Target, ribonuclease M5 from Bacillota: MNPIIVVEGRDDTRRLKEVFPEIETIETNGSAIDDETLALIKKASEIREVIVFTDPDYPGQRIRSIIQEAIPTVSHAFIEREEAVRKTNHKSLGVEHASDESIQKALEHVYKPVADLQEEISQSVILELELIGYPHSSYLRKEVSKELRIGHTNGKQLTKRLKLFGISEQQLRNAVQIVQERS

Starting design, a 94-residue minibinder: HLSRGERRRIQRQIDRNFAIVSPIQDPIDDLEDRVVESEWRIEDRRYRGETGRAARRANREDRRLQARLNRELAVLLPQHAVVWAKISALEARL

Modelled complex:
Amino acid sequence: MNPIIVVEGRDDTRRLKEVFPEIETIETNGSAIDDETLALIKKASEIREVIVFTDPDYPGQRIRSIIQEAIPTVSHAFIEREEAVRKTNHKSLGVEHASDESIQKALEHVYKPVADLQEEISQSVILELELIGYPHSSYLRKEVSKELRIGHTNGKQLTKRLKLFGISEQQLRNAVQIVQERS
Amino acid sequence: HLSRGERRRIQRQIDRNFAIVSPIQDPIDDLEDRVVESEWRIEDRRYRGETGRAARRANREDRRLQARLNRELAVLLPQHAVVWAKISALEARL
Repeated sequence: MNPIIVVEGRDDTRRLKEVFPEIETIETNGSAIDDETLALIKKASEIREVIVFTDPDYPGQRIRSIIQEAIPTVSHAFIEREEAVRKTNHKSLGVEHASDESIQKALEHVYKPVADLQEEISQSVILELELIGYPHSSYLRKEVSKELRIGHTNGKQLTKRLKLFGISEQQLRNAVQIVQERS
Repeated sequence: HLSRGERRRIQRQIDRNFAIVSPIQDPIDDLEDRVVESEWRIEDRRYRGETGRAARRANREDRRLQARLNRELAVLLPQHAVVWAKISALEARL
């Protein structure tokens, strides 16, 4: 059964259909998602996979967080801000401006919640990897989050998202190593 | 190889250090979030092609904000790291 993609608006739906003609979406429409839309997403999630794919900006992250809190079983797809900028006139940022390749890549790397099967990576490991507690930690988290394609995180959000998406300590260590080798 | 009393003493030290680090984590997260939001505003102006005087002033204000926020982080981050390192060392003894 094909997944349903939660997007912010009509232009996103149009763009996704250009890449995947049979794709089905739910549109949140506006700066805050209302109770009717949450109920629709919840009902859909009981039957088929629901993937949240919002803009890589602060309102899009807020919408994602609201849906995740209300419906913890939803899956998540992420796109980087650089991939979502309109290239021709720099008008705005959003999924609707992303290339075919960027959309395909994002929807190929969907994160499903697996919290019941994953131990939380200890804060000692996070500190050992310098992902918290150092002046460079914020930069390192940014680059590691890009490598893992888990979206923006702060120190508190990082461990929760790693657990939610089933990212192991070894996967985290590999991502840190890759980032450090690029530096 | 630790006695029950030694384990309880170590656990109490761990609990005390959690009480120290927990209240500083939220301010650090807030400061880091505000730095990112400020940087996104600068990026968004660039993506929109905003290059005039008002945009340049807004960018300068955001960069000054980031400098202030990073100075506040520079005070908190070492405290956070020291306490977590102590917790880690205590946990390794259990």

The site spanned helices and loops of the target. Binder helix 1 lay against Tyr58, His152, Asn154 and the loop from Val85 to Leu93, and paired acidic side chains with the target's Arg81, Arg141 and Lys156. Helix 2 met the target around Leu127 and Gly133. All structures and binding effects described here were computed, and none was measured.

Trial 1 applied E37W+D44Y to the starting design, where Glu37 rested against target Tyr58 and Asp44 formed a salt bridge with target Arg81. Our model suggested that the pair hindered recognition of the target. No reliable pose emerged, but giving up a charge pair and adding two bulky rings were both plausible costs.

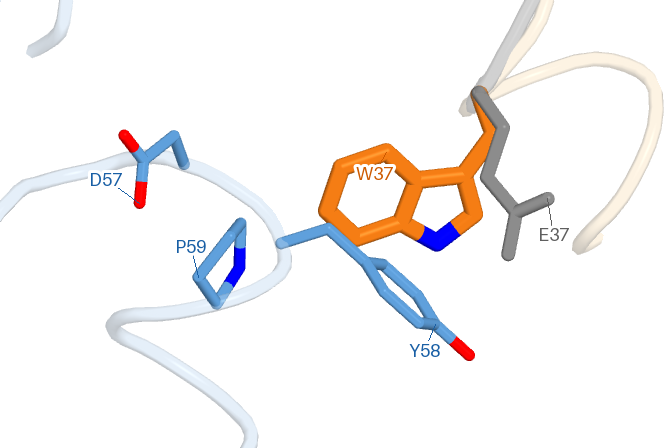
E37W laid onto the earlier pose near target Asp57, Tyr58 and Pro59, with the old side chain gray, the new one orange and target residues blue. These views use one predicted model apiece and draw its polar contacts as dashes; the text goes by what most predictions agree on, which may be fewer bonds.

Trial 2 tested V36R+W40D. Val36 had touched target His152, while Trp40 lay against the target's Asp57, Tyr58, Arg81 and His152. The variant was predicted to perform worse than the current lead. Its placement was uncertain, though charged side chains probably made poor replacements for this nonpolar packing.

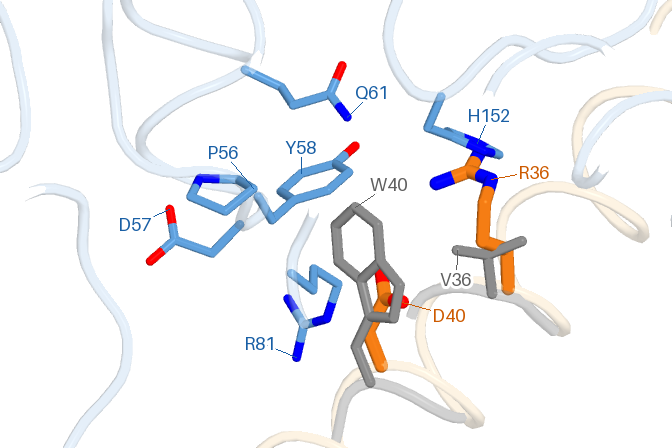
V36R+W40D laid onto the earlier pose, with target Asp57, Tyr58, Arg81 and His152.

Trial 3, E37Y+E39R, changed the glutamate beside target Tyr58 and another that had no consistent partner on the target. Carrying both, the binder was probably about as strong as the current lead, which stayed in place. Without a dependable pose, contacts could not show whether the substitutions were neutral or offset each other.

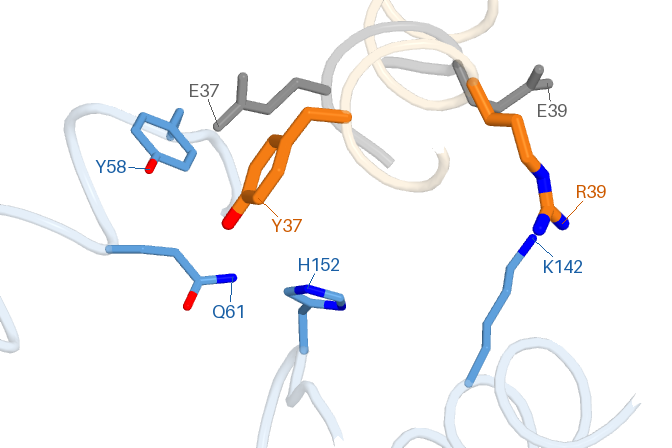
E37Y+E39R laid onto the earlier pose, with target Tyr58, Gln61, Lys142 and His152.

Trial 4 made A81S in helix 2, where Ala81 sat against target Gly133. In the model, the variant looked like neither a better nor a worse binder than the current lead, and it was not kept. Ser81 preserved the contact, and binder Asp33 gained packing against target Asn154. The added hydroxyl seemed to be tolerated without finding a useful partner.

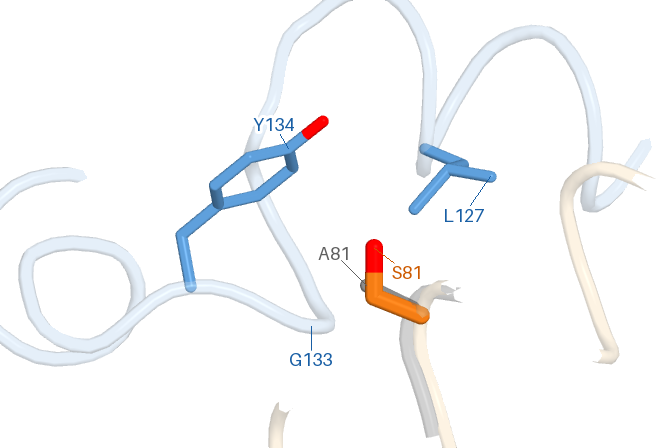
A81S beside target Leu127, Gly133 and Tyr134.

Trial 5 introduced D26Y+E37K. Asp26 had formed a salt bridge with target Lys156, and Glu37 had touched target Tyr58. This binder was predicted to engage the target less tightly than the current lead did. The pose was unresolved, but shifting the binder toward positive charge may have suited this basic site poorly.

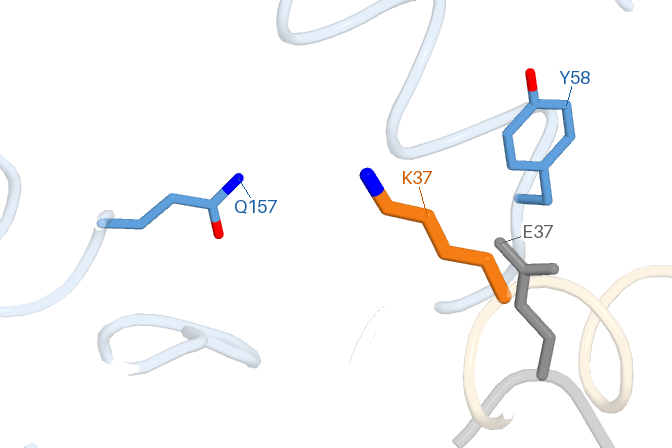
E37K with target Tyr58 and Gln157.

Trial 6 combined E37Y+R48A, replacing the glutamate against target Tyr58 and an arginine whose backbone hydrogen-bonded to that of target His90. The binder's predicted hold tightened, and the variant became the current lead. Tyr37 reached both Tyr58 and His152 of the target, while Ala48 only grazed His90 and Lys91. Binder Glu32 also met target Ser138, and binder Asp33 gained a hydrogen bond to His152 and packing against Asn154. Aromatic packing and the removal of a positive charge near Lys91 could each have helped, but this trial did not separate them.

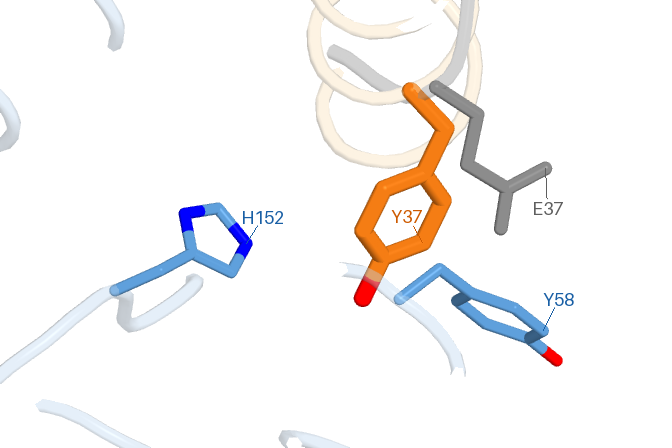
E37Y with target Tyr58 and His152.

Trial 7 made D29E+D33I. Asp29 had touched target Asn154 and hydrogen-bonded to the backbone of Gly155 and Lys156, while binder Asp33 hydrogen-bonded to target His152 and Asn154. Our model suggested that the pair severely hindered recognition. It gave no trustworthy pose. An isoleucine side chain cannot form those hydrogen bonds, and the longer glutamate may have fitted the loop poorly.

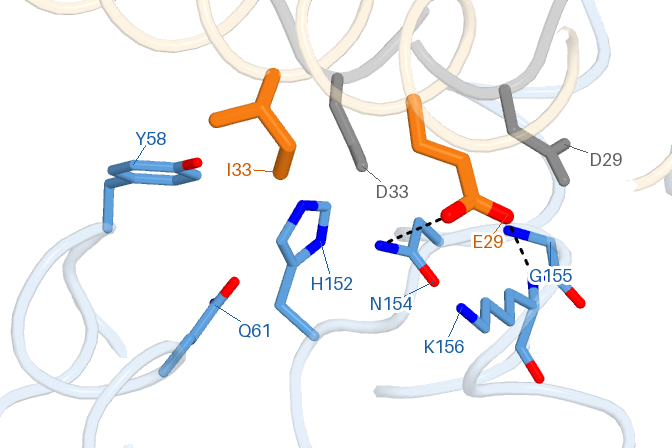
D29E+D33I with target His152, Asn154, Gly155 and Lys156.

Trial 8 tested V36M+W40E. Both original residues touched target His152, and Trp40 also met the target's Asp57, Tyr58, Gln61 and Arg81, with a backbone hydrogen bond to Arg81. The variant performed far worse than the current lead in the prediction and could not be placed reliably. As in trial 2, trading a broad indole ring for an acid near Asp57 was a likely cause, although position 36 changed both times.

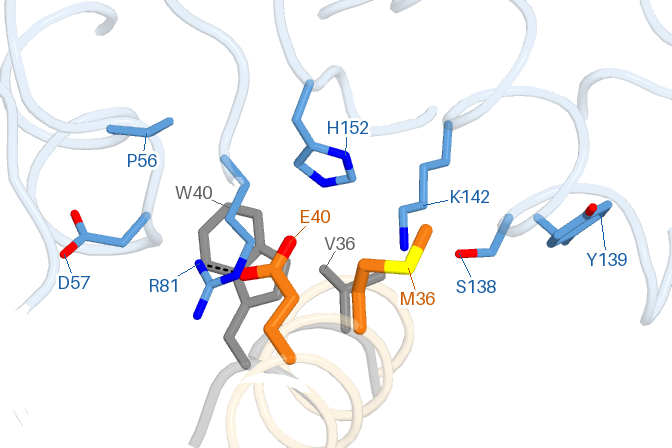
V36M+W40E with target residues including Asp57, Arg81 and His152.

Trial 9 introduced E32Y+A48G. Glu32 had touched target Ser138 and formed a salt bridge with Arg141, while binder Ala48 brushed target His90 and Lys91. Carrying these substitutions, the binder was probably much weaker than the current lead. The new contacts were uncertain, but removing the charge pair, destabilizing the helix with glycine, or both could have been responsible.

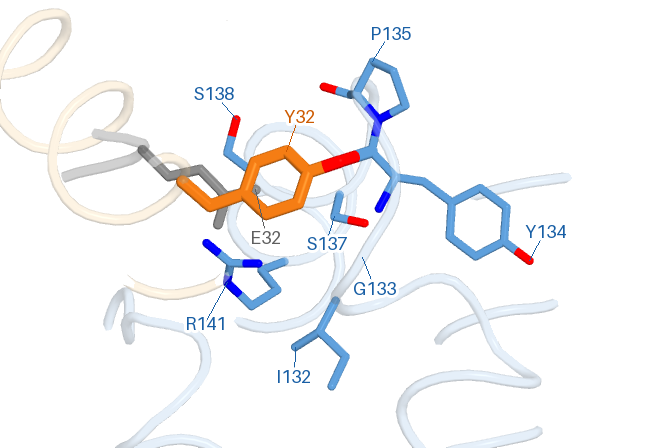
E32Y with target residues including Pro135, Ser138 and Arg141.

Trial 10, A48R, restored arginine where alanine lightly touched target His90 and Lys91. In the model, the variant looked like a much worse binder than the current lead. This single change showed that alanine was strongly preferred to arginine with Tyr37 present. No clear pose was found, so crowding of the loop and repulsion from Lys91 remained only possible reasons.

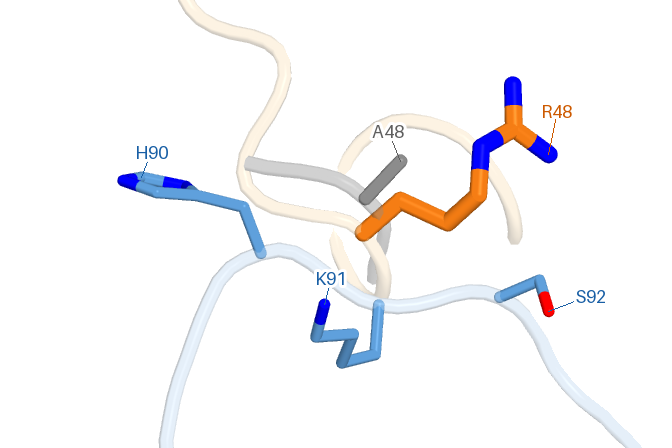
A48R laid onto the earlier pose beside target His90, Lys91 and Ser92.

Trial 11 changed both helices with Y47K+W84Y. Tyr47 had leaned on target Val85 and Leu93, and binder Trp84 on target Gln123 and Leu127. This binder was expected to engage the target far less tightly than the current lead did. Its pose was uncertain. Lysine may have been a poor match for the nonpolar patch, and the smaller ring at position 84 may have covered Leu127 less well.

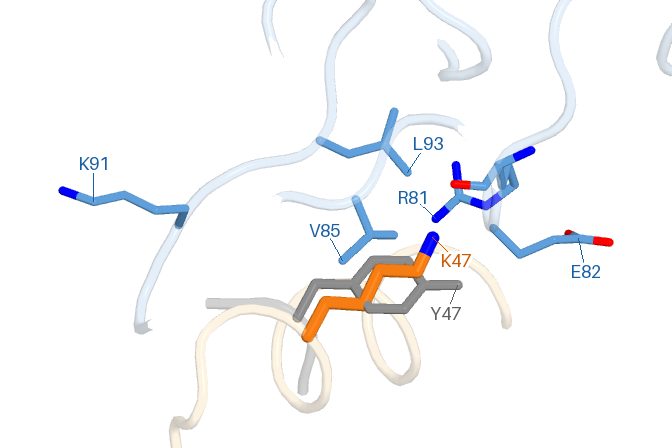
Y47K laid onto the earlier pose near target Val85, Lys91 and Leu93.

Trial 12, E32I+Y47F, replaced the glutamate next to target Ser138 and Arg141 and the tyrosine over target Val85 and Leu93. The binder's computed hold loosened sharply, and no dependable pose remained. Because phenylalanine retains the ring, losing the Arg141 salt bridge seemed the likelier cause, consistent with trial 9. A role for the tyrosine hydroxyl could not be excluded.

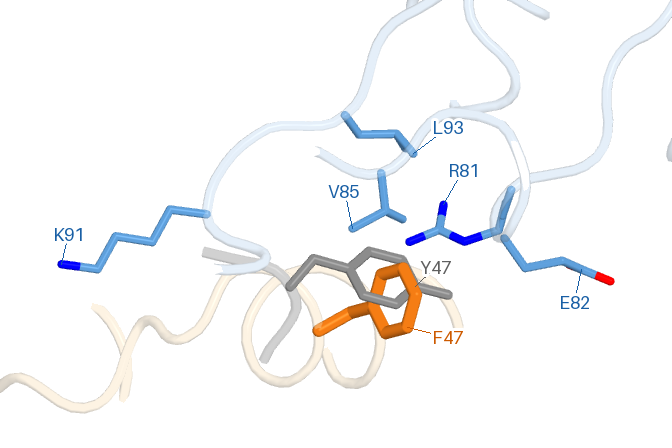
Y47F with target Arg81, Glu82, Val85, Lys91 and Leu93.

Trial 13 made D29S alone, at the aspartate that touched target Asn154 and hydrogen-bonded to the backbone of Gly155 and Lys156. Our model suggested that it greatly enhanced recognition, and the variant became the current lead. Ser29 kept a hydrogen bond to the Lys156 backbone and nestled against that residue. Elsewhere, binder Asp26 gained packing against Lys156, and binder Gln25 hydrogen-bonded to target Gln123, which lost its contact with binder Trp84. A small, neutral hydroxyl may have fitted this loop more easily than a carboxylate, which is costly to strip of water.

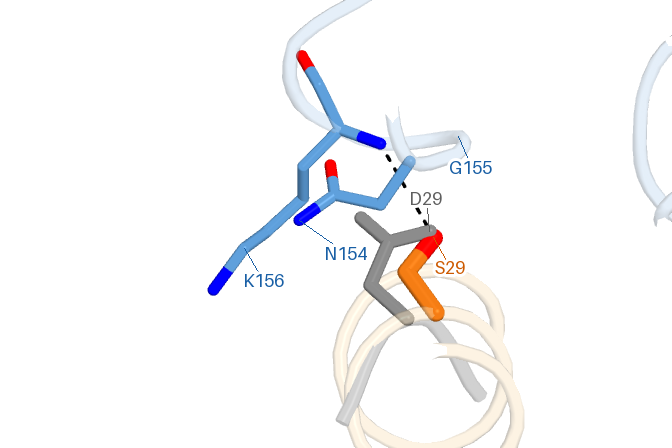
D29S beside target Asn154, Gly155 and Lys156.

Trial 14 tested F18L in helix 1, where Phe18 rested against target Gln123. The variant was predicted to perform worse than the current lead. Leu18 made no lasting contact with the target, suggesting that the ring's reach and flat surface helped bridge the gap.

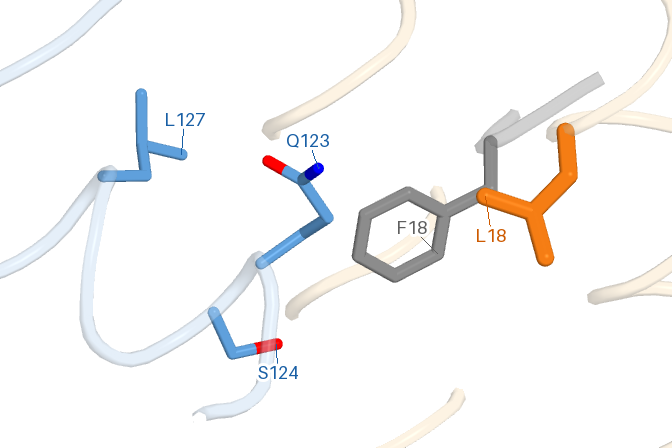
F18L with target Gln123, Ser124 and Leu127.

Trial 15 combined V21L+L77Y. Val21 had no regular target contact, whereas Leu77 lay along the target's Gly133, Tyr134 and Pro135. This binder was predicted to engage the target more tightly than the current lead did, and both substitutions were kept. Leu21 just reached target Leu127, and Tyr77 met the same loop residues as before. Binder Phe18 gained contact with Leu127, while binder Ser29 lost its hydrogen bond to the target's Lys156 backbone. The larger side chains may have filled the interface better, but neither could be credited alone.

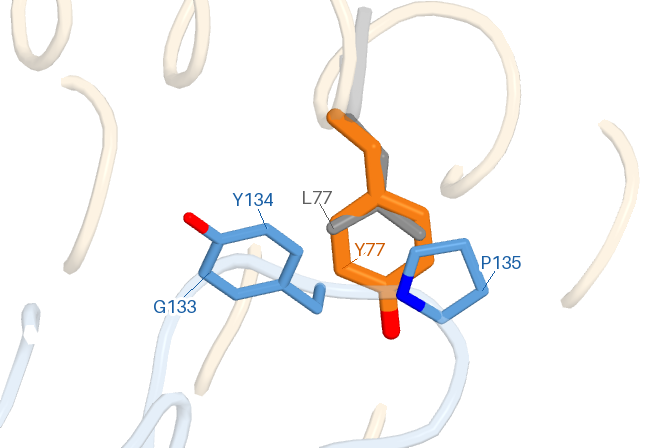
L77Y beside target Gly133, Tyr134 and Pro135.

The best design overall carried V21L+D29S+E37Y+R48A+L77Y. It was predicted to bind far better than the starting design, with a confidently modelled interface.

Final sequence: HLSRGERRRIQRQIDRNFAILSPIQDPISDLEDRVVYSEWRIEDRRYAGETGRAARRANREDRRLQARLNRELAVLYPQHAVVWAKISALEARL

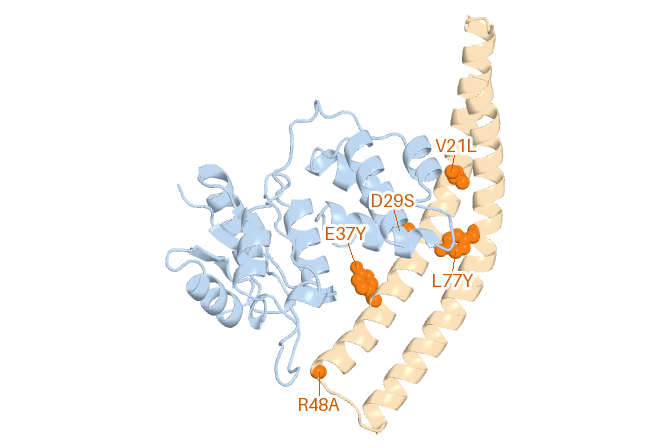
The whole final complex, with the target pale blue, the binder pale orange and side chains that differ from the start as orange spheres.

The predictions favored a binder that met this target's basic residues with acids. In the best design, binder Asp30 paired with target Lys156, Glu32 with target Arg141, and Glu43 and Asp44 with target Arg81, while Asp33 hydrogen-bonded to target His152 and Asn154. Aromatic side chains supplied much of the packing: Trp40 and neighboring Val36 at target His152, Tyr37 at target Tyr58, Tyr47 at target Val85 and Leu93, Tyr77 along the target's Gly133 loop, and Phe18 and Trp84 at target Leu127. Small residues suited two loop contacts, with Ser29 now hydrogen-bonding to target Asn154 and Ala48 making a backbone hydrogen bond to target His90.

The clearest predicted preferences, each from a single substitution, were serine over aspartate at binder position 29, alanine over arginine at 48 and phenylalanine over leucine at 18. On the less direct evidence of paired substitutions, the predictions also favored keeping the acids at 32, 33 and 44 and avoiding charged replacements for Trp40 and Tyr47.